# Mutating a minibinder against a Bacteroidota YHS domain protein

Target, a YHS domain protein from Bacteroidota (possibly a single domain of it): MKLSLIMLLGAVALAAGKVWPETSAENTAATEQTENPRLKHFRLNKDHVAIDGYDPVSYFKGGPKKGKSEFSYEYEGVIYRFSNADNMRLFKDSPGHYEPAWGGWCGHAMAVRGEKVEINPECYKIINGRNVLFFKTFYANALSNWEKEIKKTPENTLMEQGDRFWTKTLAQ

Starting minibinder, 79 residues: QDLEDLTNEQFISHFKIIVYNYRDFREEGGESNPEELRQFQEFAQLFREEAERKLREDDSEDAEEFARKFEELMRLYLQ

Structure prediction before any mutation:
């Protein structure tokens, strides 16, 4: 394994021979103080749609379903889509109940490391009435990692850790 | 889902998860489980091969940063 890293680094070094000077001093925090922290930190697409357009209410009613563009609602800058009008109405009545935990970022990465990792909208767990989403591909399953983690750390403790990390994230 | 479709940032994010999962696996004594060990080795090899391909096709400043980040993660993986 160590020899593989050395070989890769050698090839990478040759390919990465160009160096550019850093000129991005003008992208400082001054312009960010007016930015909506939800838009800055939530996991959104280019149109500000959360959860890859999945219905945030559906997770509490039989499992995730894709929303439809005709049932869209903007809540504090974040756009949600719903599979039907009833779910949209339920969300409007209680948005905080249905929004995903931690801006819709991977729950394991957020609770353990405070890092933003993308998710698979089909991979989730409802924890204390909150929708927690997870990264999942053929080579990694963060929900499985979460279940291993709660054998060592109480689930409520992980939820508190995630909330603390997310509070720090929102303040940046 | 194809590694080729990942941006450099996504690629690094996904590989970081592999590295942390592998480190946890080792800390739990999992290296005595040959089937899981082979899976980690296969995944690391897939990422290494794709990283080499990406760097052959891109010599930008973004490619230099990608290379540094991938190198750091590979070092942690092998540690």
């Amino acid at each position: 394994m160590k020899l593989s890293l050395i070989m890769l680094l050698g090839a990478v070094a040759l390919a990465a021979g160009k160096v550019w000077p850093e000129t991005s001093a003008e992208n400082t925090a001054a312009t960010e103080q007016t930015e909506n922290p939800r838009l800055k930190h939530f996991r959104l697409n280019k149109d500000h749609v959360a959860i890859d357009g999945y219905d945030p209410v559906s997770y509490f009613k039989g499992g995730p379903k894709k929303g439809k563009s005709e049932f869209s609602y903007e809540y504090e800058g974040v756009i949600y889509r719903f599979s039907n009008a009833d779910n949209m109405r339920l969300f409007k009545d209680s948005p905080g109940h249905y929004e995903p935990a931690w801006g819709g970022w991977c729950g394991h990465a957020m609770a353990v490391r405070g890092e933003k990792v993308e998710i698979n909208p089909e991979c989730y767990k409802i924890i204390n009435g909150r929708n927690v989403l997870f990264f999942k591909t053929f080579y990694a399953n963060a929900l499985s990692n979460w279940e291993k983690e709660i054998k060592k750390t109480p689930e409520n403790t992980l939820m508190e850790q995630g909330d603390r990390f997310w509070t720090k994230t929102l303040a940046q | 889902q194809d590694l080729e479709d990942l941006t450099n940032e996504q690629f690094i994010s996904h590989f970081k998860i592999i590295v942390y999962n592998y480190r946890d696996f080792r800390e739990e004594g999992g290296e005595s489980n040959p089937e899981e060990l082979r899976q980690f080795q296969e995944f690391a090899q897939l990422f290494r091969e794709e990283a080499e391909r990406k760097l052959r096709e891109d010599d930008s400043e973004d490619a230099e940063e990608f290379a540094r980040k991938f190198e750091e993660l590979m070092r942690l993986y092998l540690q």

The site lay mostly on target loops, which supplied E115, K116, V117, E118, F135, F138, Y139 and A140, while helices added R113, N145, K148 and K152. The binder faced it mainly with helices 1 and 2.

All structures and binding outcomes here were computed by a structure prediction model, and none was measured experimentally. Each variant was built from and compared with the best design so far, called the template. Mutations always refer to the binder.

## 1. I18Q/F43H/L55Y/E64N

Binder I18 rested against target Y139, and F43 against both F138 and Y139; L55 and E64 had no consistent target contact. Predicted affinity decreased sharply, and the starting design stayed as the template. The variant could not be placed reliably. Polar side chains beside two aromatic rings were a plausible cause, though no mutation was isolated.

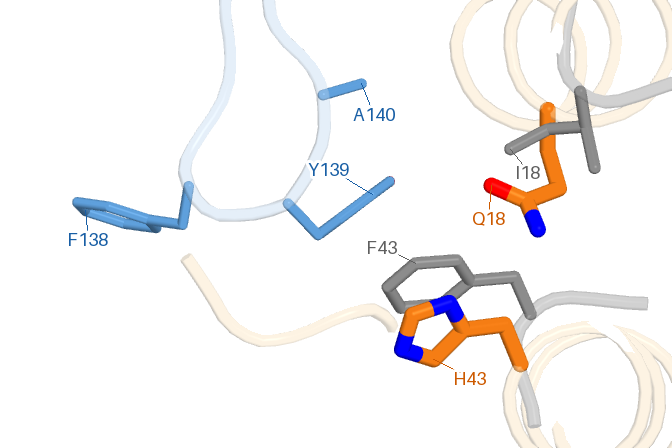
F43H and I18Q near target F138, Y139 and A140, with old side chains gray, new ones orange and target residues blue, as in all close-ups. Throughout, dashed lines are the polar contacts of just the one model drawn; some don't hold up in repeat predictions, and the text doesn't count them.

## 2. E71D

E71, in helix 3, made no lasting contact with the target. Shortening it was predicted to be damaging, and it was discarded. The binding mode became uncertain, which the contacts did not explain. Aspartate's lower helix propensity may have mattered.

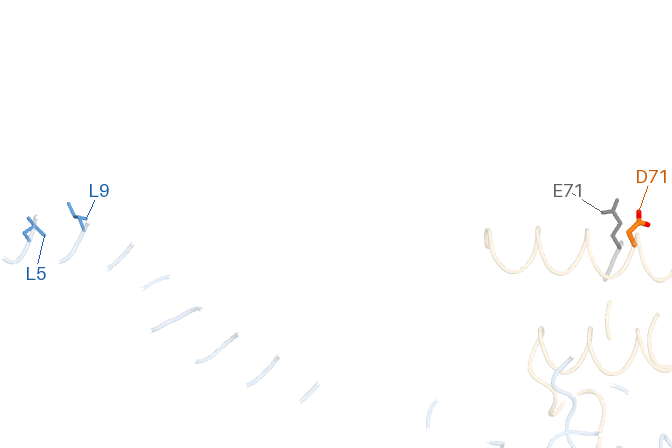
E71D with target L5 and L9.

## 3. S13T/I17V

In helix 1, S13 only grazed target K116 and V117, while I17 lay against V117 and F135. The modelled interaction got stronger, and this became the template. T13 now sat against V117 and V17 kept both of isoleucine's partners, although binder L46 lost touch with F138. Threonine's extra methyl probably suited the nonpolar V117, but either mutation could have contributed.

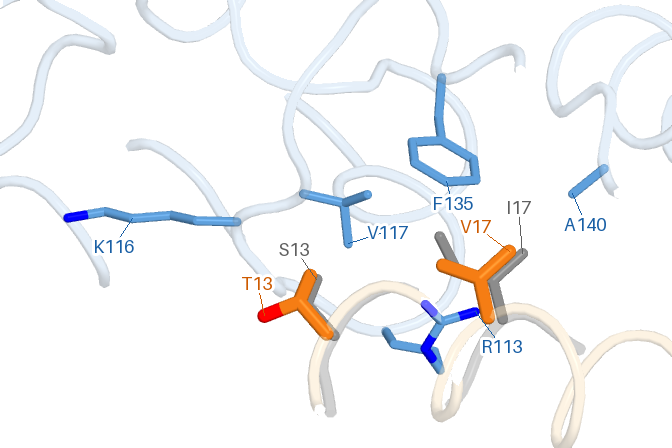
I17V and S13T among target R113, K116, V117, F135 and A140.

## 4. V17F

Binder V17 nestled against target V117 and F135. Phenylalanine was predicted to diminish binding greatly, so valine stayed. No dependable complex emerged. Since isoleucine and valine both fitted, the ring was probably too bulky for this space.

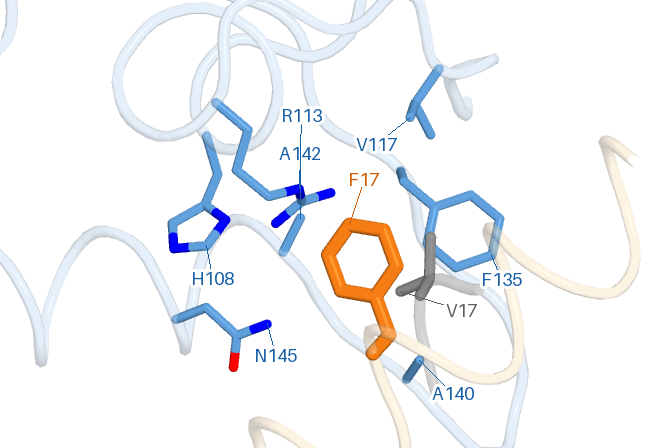
V17F with target residues including V117, F135 and A140.

## 5. E27R

E27, in helix 1, had no regular partner on the target. The charge reversal was predicted to be tolerated, scoring about level with the template, and was not kept. The binder shifted, and R27 lay near target K152. Any repulsion between these positive charges apparently cost little.

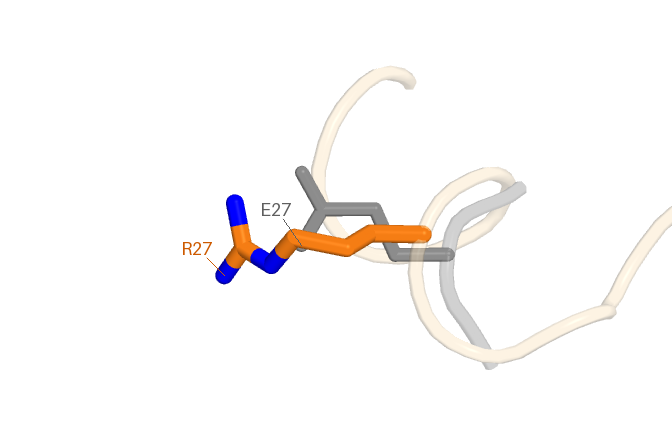
E27R, with no target residue close enough to draw.

## 6. Y20W/N21A/L46V/F47Y

Binder Y20 leaned on target R113, N21 hydrogen-bonded to N145, and F47 met Y139; L46 was no longer in steady contact. The variant scored far below the template and was dropped. Its placement was unreliable. Alanine could not supply N21's side-chain hydrogen bond, and the larger rings may have crowded the interface, but these effects could not be separated.

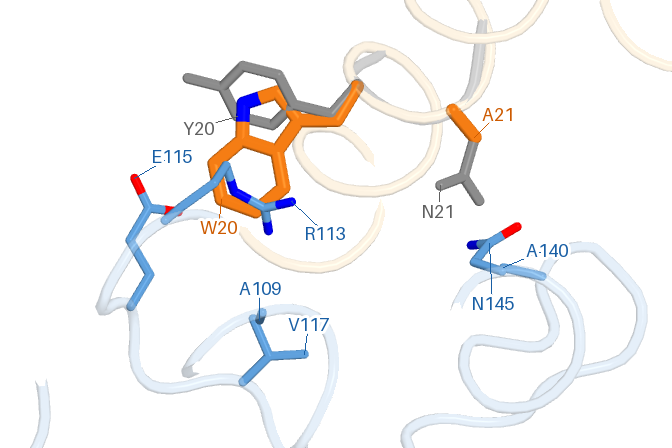
Y20W and N21A, overlaid on the template's pose, near target R113, A140 and N145.

## 7. F43L

F43, in helix 2, spanned target F138 and Y139. Leucine was predicted to be highly damaging and was rejected. L43 reached only Y139, while binder H14 lost its packing with Y139 and V17 lost V117. The phenyl ring apparently covered both target aromatics and helped seat helix 1, so hydrophobicity alone was not enough.

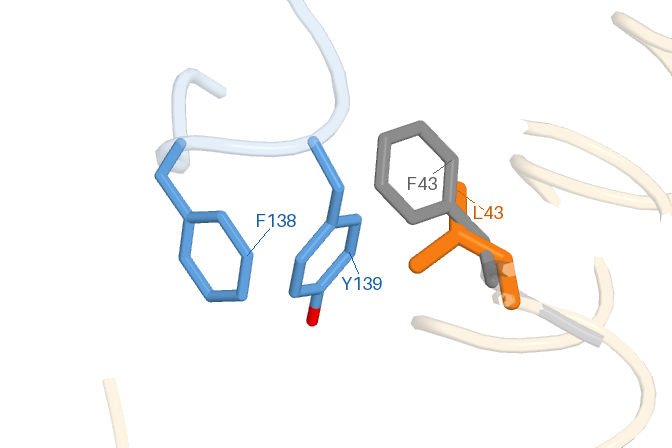
F43L beside target F138 and Y139.

## 8. H14S/I18V/Y20F/N21Y

Binder H14 lay against target F135 and Y139 and hydrogen-bonded to E118 and Y139. I18 touched Y139, Y20 touched R113, and N21 bonded to N145. The modelled interaction got much weaker, leaving the template unchanged. No convincing arrangement was found. Losing histidine's combination of ring and polar atoms was one suspect, and the bulk of Y21 another.

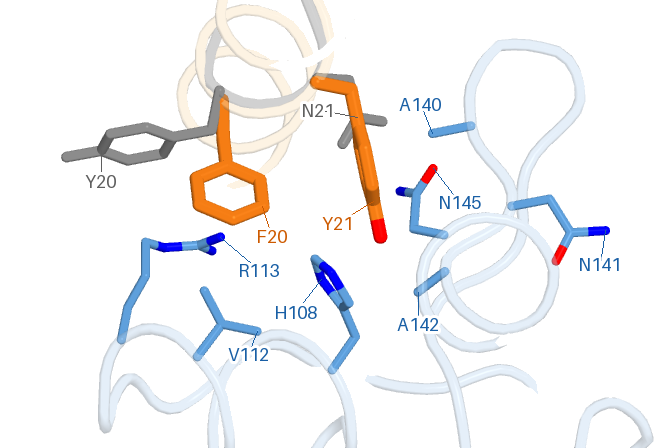
N21Y and Y20F, overlaid on the template's pose, near target R113, A140 and N145.

## 9. Q1I/I18L/N21V/F43V

Binder Q1 brushed target F138, I18 contacted Y139, N21 bonded to N145, and F43 bridged F138 and Y139. Predicted affinity fell steeply, and nothing was carried forward. The model could not settle on a complex. Removing the ring at 43 and the amide at 21 probably cost more than any added nonpolar surface returned.

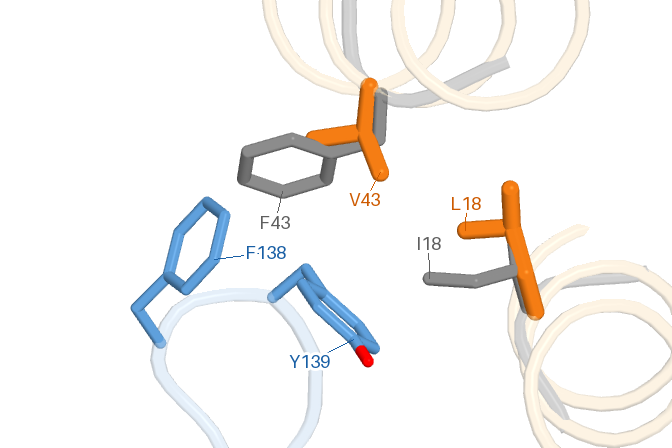
F43V and I18L, overlaid on the template's pose, beside target F138 and Y139.

## 10. T13M/N21H

Binder T13 sat against target V117, and N21 made its hydrogen bond to N145. This pair scored far below the template and was set aside. The docking was too uncertain to read contacts from. Both replacements were larger and may not have fitted, even though histidine can also form hydrogen bonds.

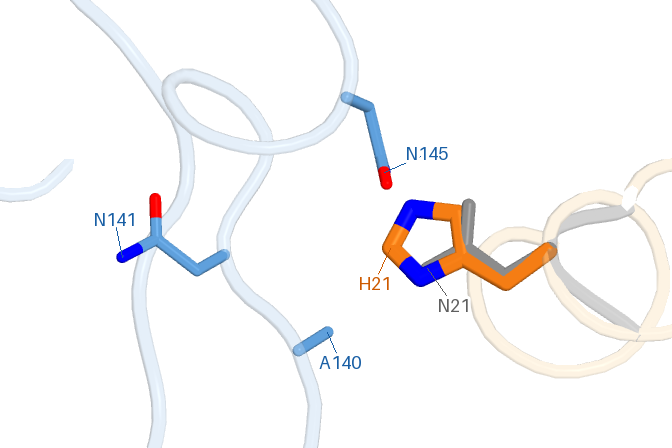
N21H, overlaid on the template's pose, with target A140, N141 and N145.

## 11. Q10E/F47W

Binder Q10 lightly touched target E118, and F47 rested on Y139. The mutations were predicted to diminish binding severely and were not retained. Without a trustworthy complex, two explanations remained open: E10 could have repelled E118, or tryptophan could have been too large beside Y139.

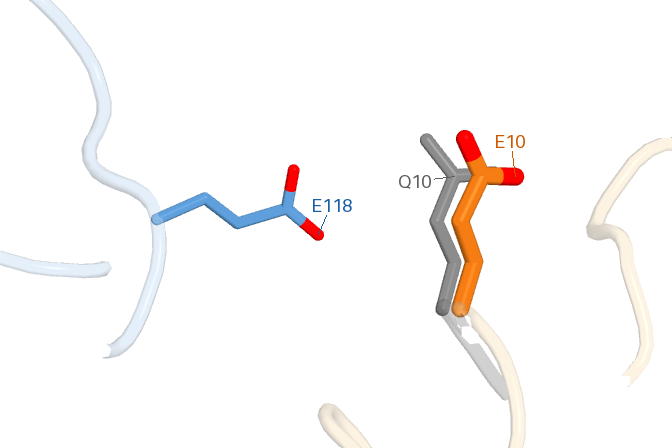
Q10E, overlaid on the template's pose, next to target E118.

## 12. L46M

L46, in helix 2, had touched target F138 in the starting design but no longer did so consistently. Methionine was predicted to boost binding, giving a new template. M46 made contact with F138. Its longer, flexible side chain probably reached the ring more easily, and sulfur interacts well with aromatic groups.

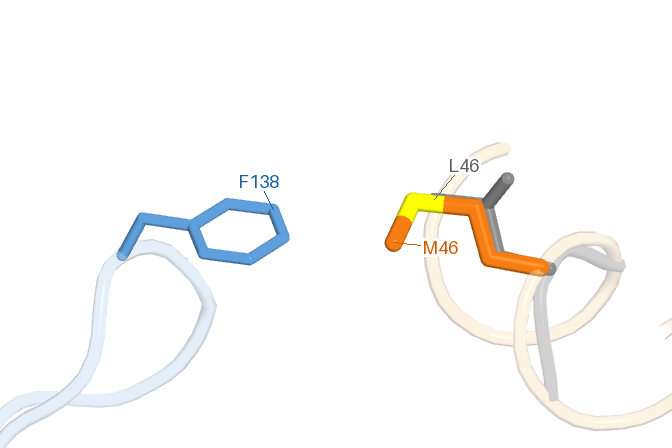
L46M beside target F138.

## 13. T13S/I18V/F43Y/M46L

Binder T13 contacted target V117, I18 met Y139, F43 covered F138 and Y139, and M46 reached F138. The modelled interaction became far weaker, so the template stood. V18 and Y43 kept their partners, but S13 merely skimmed V117 and E118, and L46 fell away from F138. Those two reversions offered a likely explanation, although tyrosine's hydroxyl may also have hurt.

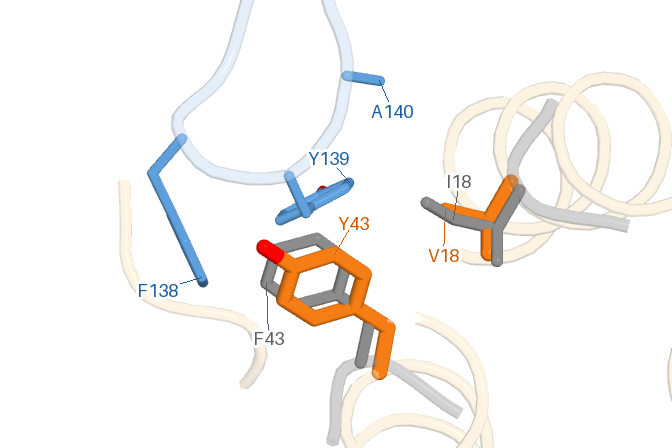
F43Y and I18V with target F138, Y139 and A140.

## 14. H14N/M46L

Binder H14 lay against target F135 and Y139, hydrogen-bonding to the latter, and M46 touched F138. Predicted affinity decreased greatly, and both residues were left as they were. The binder had no well-defined position. Leucine had been compatible with a defined complex earlier, which suggested that asparagine was a poor substitute for the histidine ring.

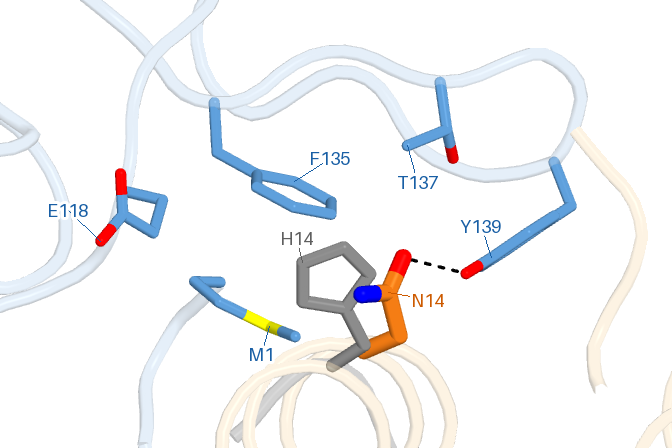
H14N with target residues including E118, F135 and Y139.

## 15. L55A

L55, in helix 2, had no persistent target contact. The variant scored below the template and was dropped. A55 made no such contact either, so the interface gave no explanation; leucine may have supported the binder's own fold.

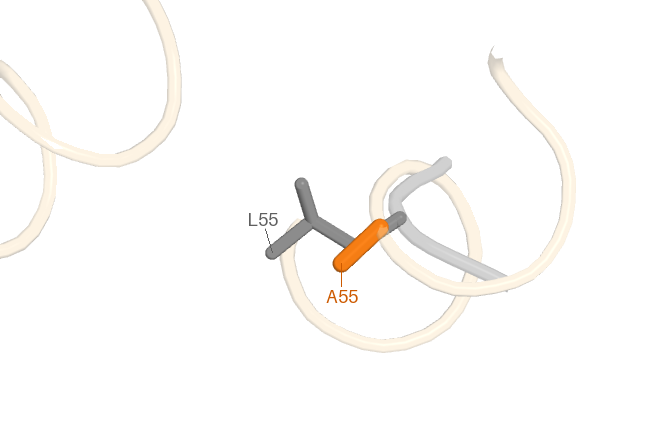
L55A, with no target residue within drawing range.

## 16. I18L/F43V

Binder I18 touched target Y139, while F43 engaged both F138 and Y139. The pair was predicted to be damaging and was not adopted. Both new residues met Y139, but V43 missed F138, the binder moved, and its L3 and H14 lost their packing with Y139. This resembled F43L, again suggesting that an aliphatic side chain could not span both rings.

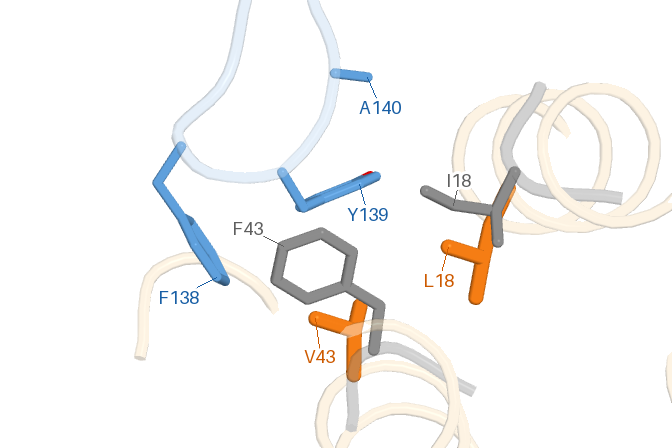
F43V and I18L near target F138, Y139 and A140.

## 17. F11L/I18V/R26K/R38Q

Of these binder residues, only I18 consistently touched the target, at Y139. The combination was predicted to be advantageous and became the template. V18 kept Y139, the other three remained off the interface, and binder E28 lost its salt bridge to target K152. The contacts did not explain the gain, and no single mutation could be credited. Valine at 18 was evidently acceptable, making it a less likely culprit in variants 8 and 13.

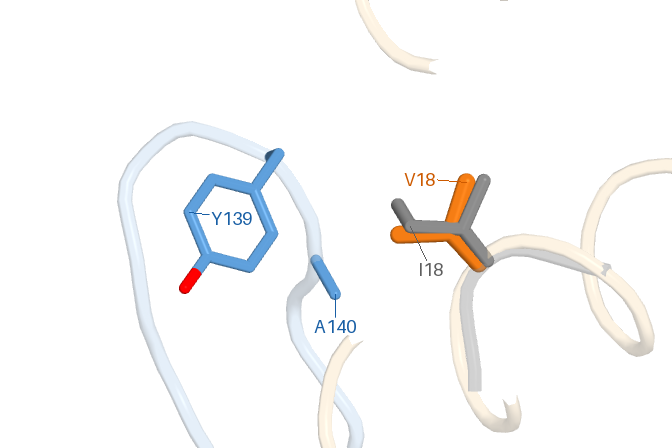
I18V beside target Y139 and A140.

## 18. S60G

S60 sat in a binder loop without a stable target contact. Glycine was predicted to be neutral, and serine was retained. G60 also stayed off the interface, where extra flexibility seemingly mattered little.

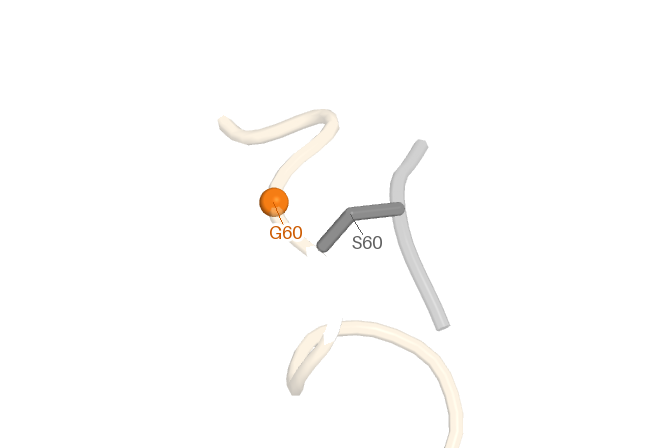
S60G, with no target residue near enough to show.

## The final design and what this target favors

Variant 17 was the best overall, carrying F11L/S13T/I17V/I18V/R26K/R38Q/L46M relative to the start. It scored far above the starting design, with a confidently predicted interface.

Final sequence: QDLEDLTNEQLITHFKVVVYNYRDFKEEGGESNPEELQQFQEFAQMFREEAERKLREDDSEDAEEFARKFEELMRLYLQ

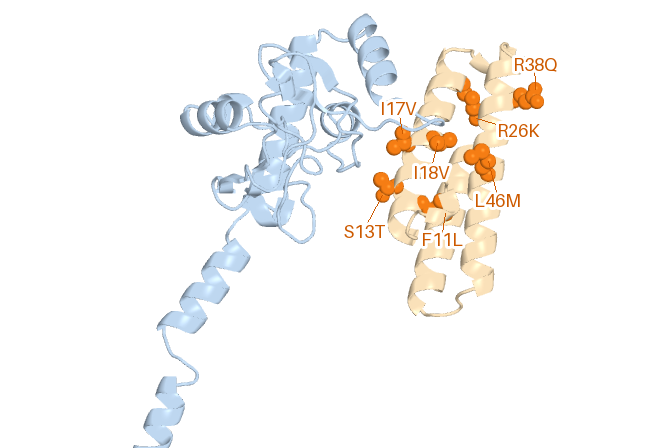
The final complex, with the target pale blue, the binder pale orange and side chains that differ from the start as orange spheres.

The predictions favored nonpolar cover for the target's aromatic loop. Binder L3, H14, V18, F43 and F47 surrounded target Y139, while F43 and M46 covered F138. Single mutations supported phenylalanine at 43 and methionine at 46, each over leucine. Near target V117 and F135, compact branched residues were preferred: threonine at 13 and valine at 17.

Polar contacts completed the interface. Binder H14 hydrogen-bonded to target E118 and Y139, Q10 to E118, and N21 to N145. Binder K16 and E28 formed salt bridges with E115 and K148 respectively, and Y20 lay against R113. Every variant altering Q10, H14, Y20, N21 or F47 scored far lower, so the predictions favored keeping them, although none was changed alone.

The clearest things to avoid were a bulky ring at binder position 17 and loss of the ring at 43. Positions off the interface also needed care, since E71D and L55A each lowered predicted affinity.